Substitutions in a nanobody against SirA

The target is SirA, the sporulation inhibitor of replication protein from Bacillaceae.

Target sequence: MYEYSIYRIREEIANHYYHKSDILYRFLKEYESNKELLYLHGQFLYITNKFTQKIIELYLNKFLSKKISYKIEQSKIKIFNEKKSITLHINKNCINFRCESLHDAEELLFPVLRKFDPLLFVIGKKHINYGWISPITRLSNEQGNLVLYSSR

Starting nanobody, numbered sequentially along the chain: QVQLQESGGGLVQAGGSLRLSCAASGHTFSDNAMGWFRQAPGKEREFVGAIQVFIGFTSYADSVKDRFTISRDNAKNTVYLEMNNLKPEDTAVYYCAAAESLSTVRLSPSEADYWGQGTQVTVSS

All structures, and the effect of each substitution on binding, are computed predictions rather than measurements.

Against the starting design, E100R in CDR3 is predicted to make the nanobody a better binder. The glutamate lies close to the like charge of target D22, whereas arginine forms a salt bridge with it and keeps the packing on target I23 and the backbone hydrogen bond to target R26. This pairing probably outweighs the new proximity to positive R26 and the loss of a hydrogen bond between binder D31 and target H16. The variant becomes the running best.

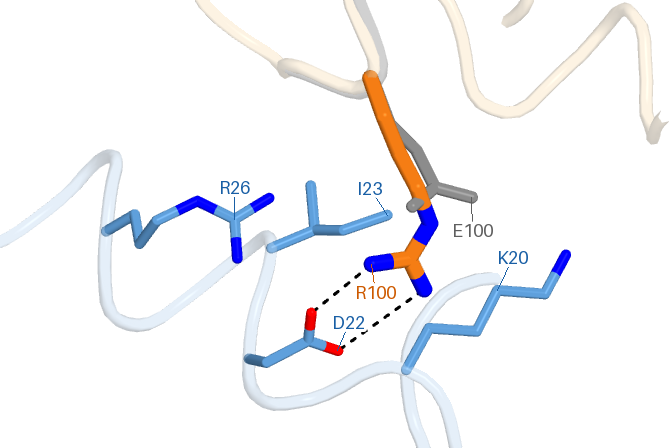
E100R with target K20, D22, I23 and R26, showing the old side chain in gray, the new one in orange and target residues in blue. Only one of the repeated predictions is pictured each time, with dashes for its possible hydrogen bonds; the description keeps to bonds found in a majority of the models.

F54H in CDR2 yields a binder expected to grip the target far less firmly than the running best. The phenylalanine packs against target E12, I13, H16 and Y17, while the histidine variant cannot be placed reliably on the target. A smaller, more polar ring may cover this helical patch poorly, and F54 stays.

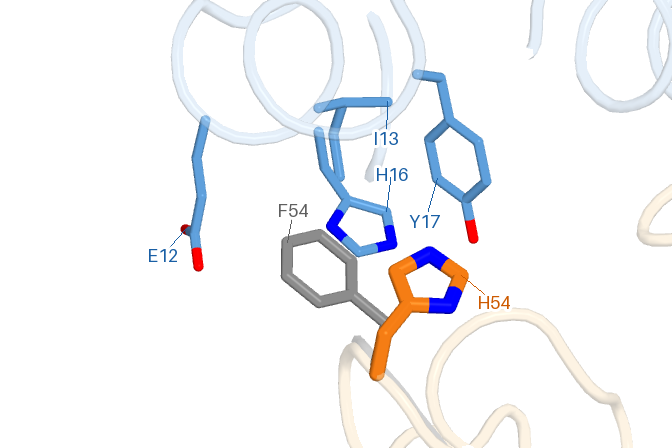
F54H, overlaid on the earlier design's pose, with target E12, I13, H16 and Y17.

With I55E, also in CDR2, modelled binding appears greatly diminished. The isoleucine rests on target Y46, and no dependable binding arrangement emerges with glutamate. Putting a charge against an aromatic surface is a plausible cost. I55 is retained.

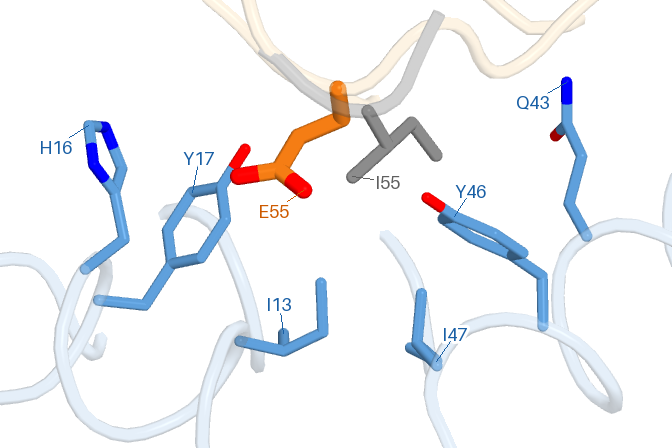
I55E with target I13, H16, Y17, Q43, Y46 and I47.

Against the running best, T104I+L107R in CDR3 is predicted to give a better binder. Isoleucine keeps the threonine's backbone hydrogen bond to target Q43 and adds packing on Q43 and Y39, while binder I55 also comes to touch Q43. Position 107 has no steady target contact with either side chain. The added nonpolar packing is a likely explanation, although the pair does not separate the two effects. Both substitutions are carried forward.

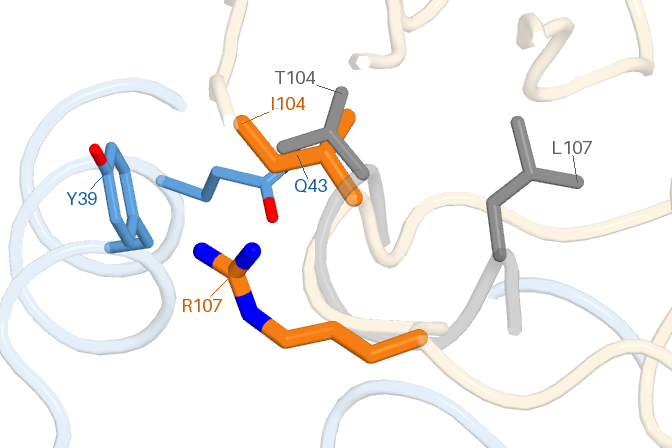
T104I+L107R with target Y39 and Q43.

A33V+R106K yields a binder predicted to hold the target more firmly. Neither position 33 in CDR1 nor position 106 in CDR3 touches the target consistently before or after the change; the salt bridge that R106 makes with target E30 in the starting design is no longer steady by this stage. The contacts therefore do not explain the gain. Both substitutions enter the running best.

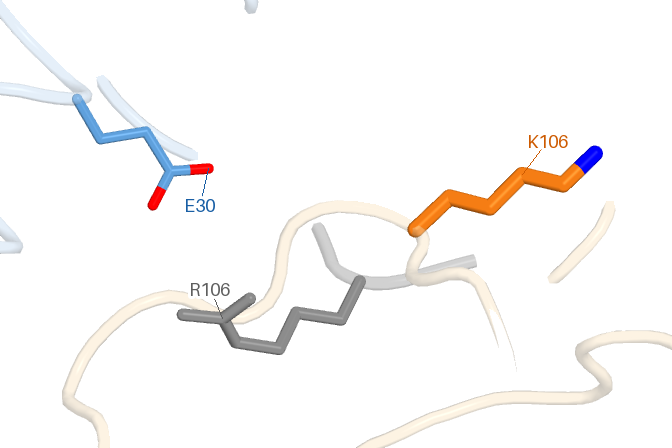
R106K with target E30.

In the presence of F57S in CDR2, computed binding falls sharply. The phenylalanine spans target G42, Q43 and Y46, but serine reaches only Q43. Glycine leaves a helix surface open to a broad, flat ring, and serine is probably too small to cover it. F57 is kept.

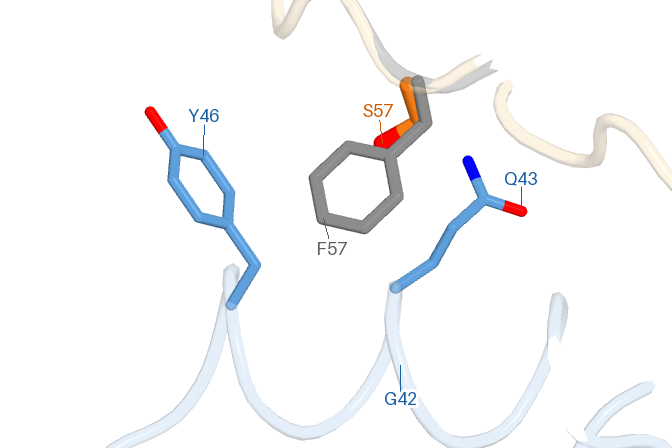
F57S with target G42, Q43 and Y46.

Against the running best, R100W+I104T in CDR3 is predicted to leave a much poorer binder. The variant has no reliable placement on the target. Tryptophan cannot replace the arginine's salt bridge to target D22, and threonine undoes the substitution that brought packing on target Y39 and Q43. Earlier designs accommodate T104, which casts suspicion on the tryptophan without isolating it. Neither change is adopted.

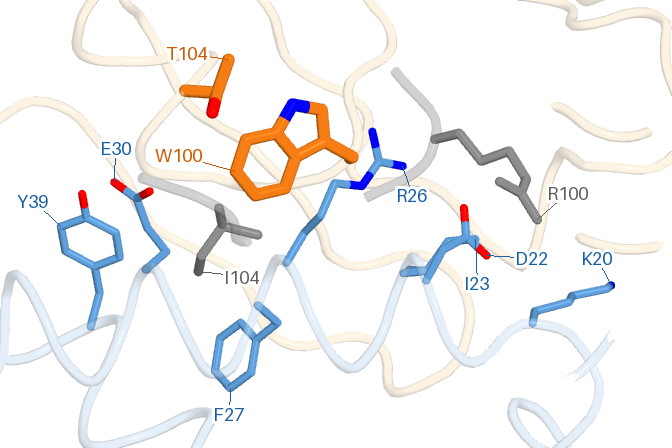
R100W+I104T with target K20, D22, I23, R26, F27, E30 and Y39.

D31L+T58V yields a binder whose predicted grip is far weaker, and its position on the target is uncertain. In the running best, D31 in CDR1 forms a salt bridge with target K20 and packs on K20 and I23, whereas T58 in CDR2 only grazes target Y39. Losing the charge pair is the more obvious liability, but the valine may contribute. Both substitutions are dropped.

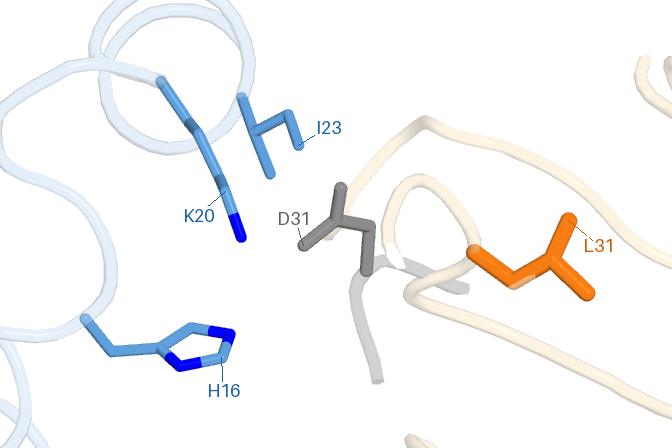
D31L, overlaid on the earlier design's pose, with target H16, K20 and I23.

With F57S+I104V, modelled binding appears diminished. Serine again gives up target G42 and Y46. The shorter valine keeps the packing and backbone hydrogen bond at target Q43 but loses target Y39. The decline is milder than with F57S alone, so valine may partly offset the serine, in a way the contacts do not explain. The running best is unchanged.

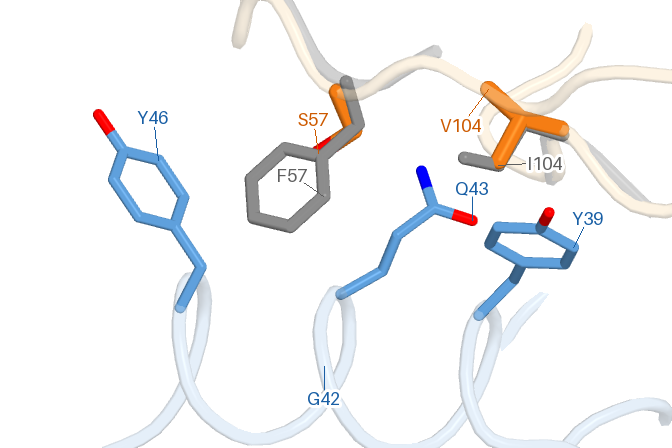
F57S+I104V with target Y39, G42, Q43 and Y46.

F54P+S103T is predicted to leave a far poorer binder than the running best, with no trustworthy arrangement of the complex. Beforehand, F54 packs on target H16 and Y17, and S103 in CDR3 hydrogen bonds to target E30. Proline removes the aromatic ring and constrains the CDR2 backbone, while threonine keeps a hydroxyl but adds bulk. The result agrees with F54H in suggesting that the phenylalanine matters, although either change could be responsible. Neither is kept.

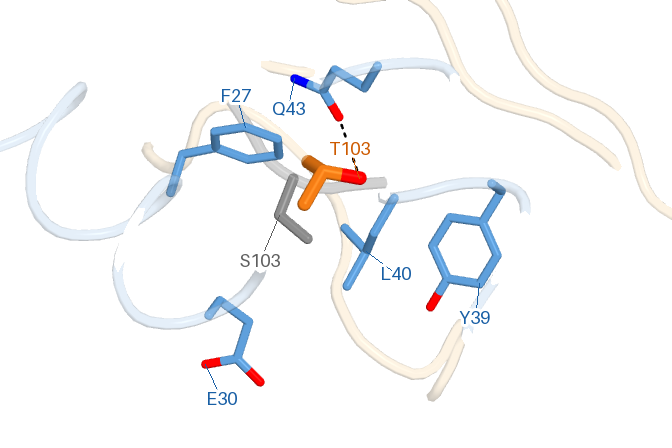
S103T with target F27, E30, Y39, L40 and Q43.

L102N+I104F in CDR3 yields a binder expected to hold the target much less firmly. L102 sits among target Y17, I23, L24 and F27, with a backbone hydrogen bond to target Q43, and I104 lies against target Y39 and Q43. The variant cannot be positioned with confidence. Polar asparagine probably suits the hydrophobic cluster poorly, and phenylalanine may be too large at 104. Both are discarded.

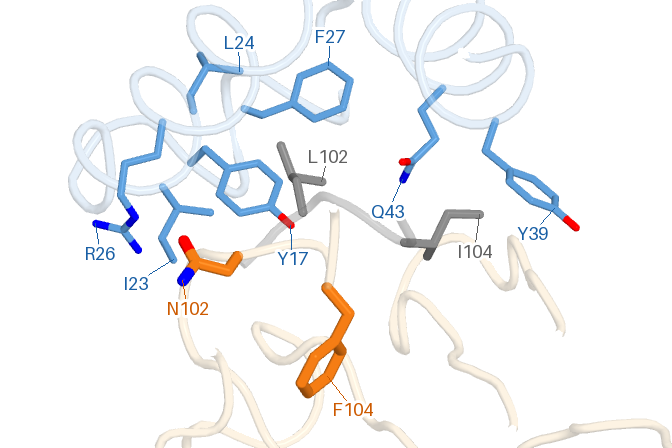
L102N+I104F, overlaid on the earlier design's pose, with target Y17, I23, L24, R26, F27, Y39 and Q43.

In the presence of R107D in CDR3, predicted binding drops steeply. The arginine now just brushes target E30, and the aspartate variant settles into no convincing position. So marginal a contact hardly accounts for the loss, though a negative charge near E30 could repel the target or disturb the binder's loop. R107 remains.

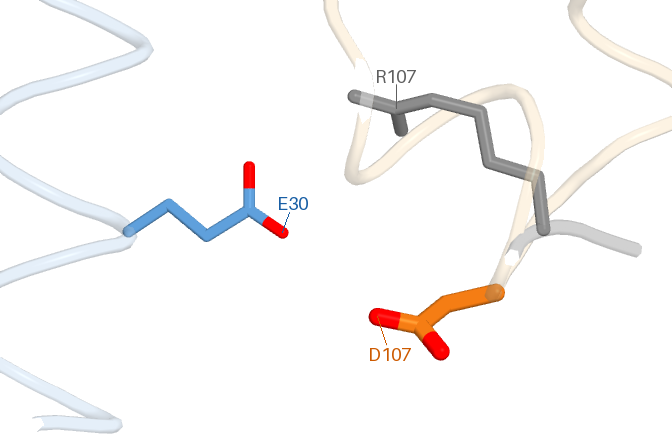
R107D, overlaid on the earlier design's pose, with target E30.

Against the running best, Q52T+I55S in CDR2 is predicted to produce a much poorer binder, whose placement is unresolved. Q52 hydrogen bonds to target Y17, which the shorter threonine may not reach, and serine offers little to replace the packing of I55 on target Y46. As with I55E, a polar residue at 55 accompanies a large loss, but here the blame cannot be apportioned. Neither substitution is retained.

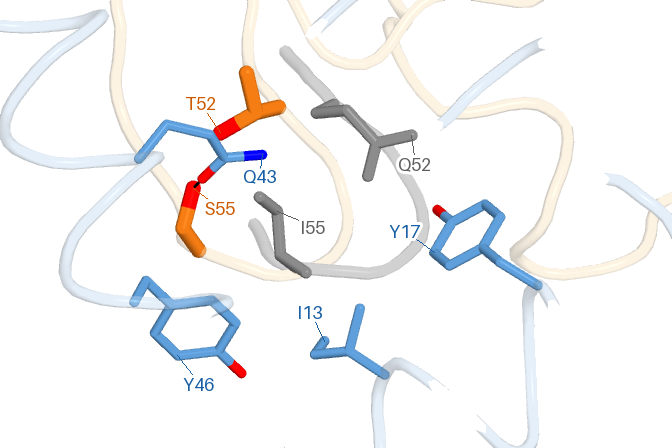
Q52T+I55S with target I13, Y17, Q43 and Y46.

L102F+I104Y yields a binder with a weaker predicted grip. F102 keeps target Y17 and F27 and packs on target Q43 and I47, but loses I23, L24 and the backbone hydrogen bond to Q43. Y104 loses its own hold on Q43 and only skims target Y39. Nearby, binder S103 trades its hydrogen bond to target E30 for packing on F27, and binder V105 gains packing on E30 and a backbone hydrogen bond to Y39. The two rings appear to shift CDR3 into a less favorable fit, and the pair is set aside.

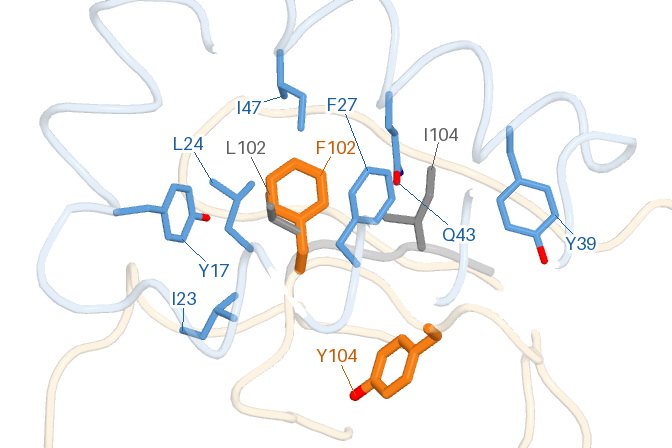
L102F+I104Y with target Y17, I23, L24, F27, Y39, Q43 and I47.

With A112Y in CDR3, computed binding appears enhanced. Neither alanine nor tyrosine contacts the target steadily, but binder V105 gains packing on target Y39. The benefit is presumably indirect, perhaps through support of the CDR3 conformation. The substitution is kept.

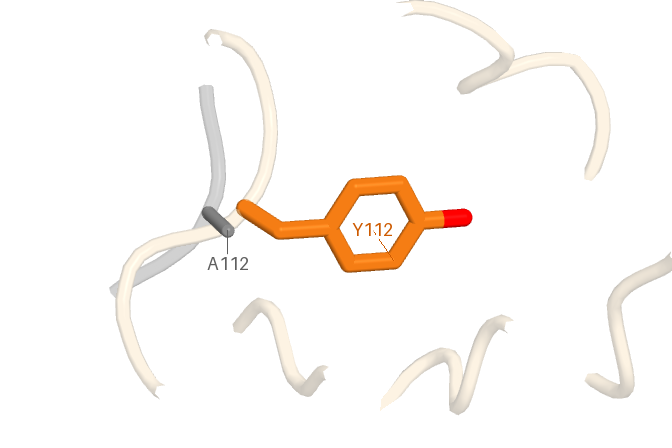
A112Y, with no target residue close enough to be drawn.

This variant is the best overall. It carries A33V+E100R+T104I+R106K+L107R+A112Y, has a confidently modelled interface, and is predicted to bind far better than the starting design.

Final sequence: QVQLQESGGGLVQAGGSLRLSCAASGHTFSDNVMGWFRQAPGKEREFVGAIQVFIGFTSYADSVKDRFTISRDNAKNTVYLEMNNLKPEDTAVYYCAAARSLSIVKRSPSEYDYWGQGTQVTVSS

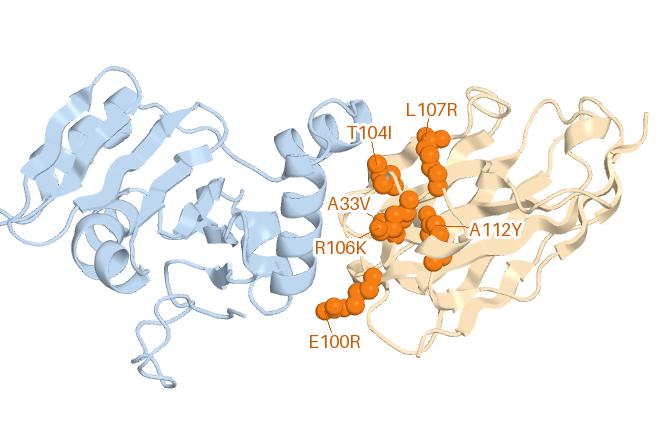
The final complex, with the target in pale blue, the binder in pale orange and side chains that differ from the start as orange spheres.

The predictions favor a binder that covers SirA's helices with nonpolar side chains of matching size. In CDR2, these are F54 against target E12, I13, H16 and Y17, I55 against target Y46, and F57 across target G42, Q43 and Y46. In CDR3, L102 fills the cluster of target Y17, I23, L24 and F27, a branched aliphatic residue at 104 meets target Q43, and both positions bond to Q43 through the backbone. Binder S59, I104 and V105 surround target Y39.

Around this core, the predictions favor complementary charges, with binder R100 opposite target D22 and, on less direct evidence, binder D31 opposite target K20. The best design also keeps hydrogen bonds from binder Q52 to target Y17 and from binder S103 to target E30, although neither is tested alone. The predictions disfavor polar or small replacements for the CDR2 hydrophobic residues, acidic residues at binder positions 100 and 107, and aromatic rings at 102 and 104 together.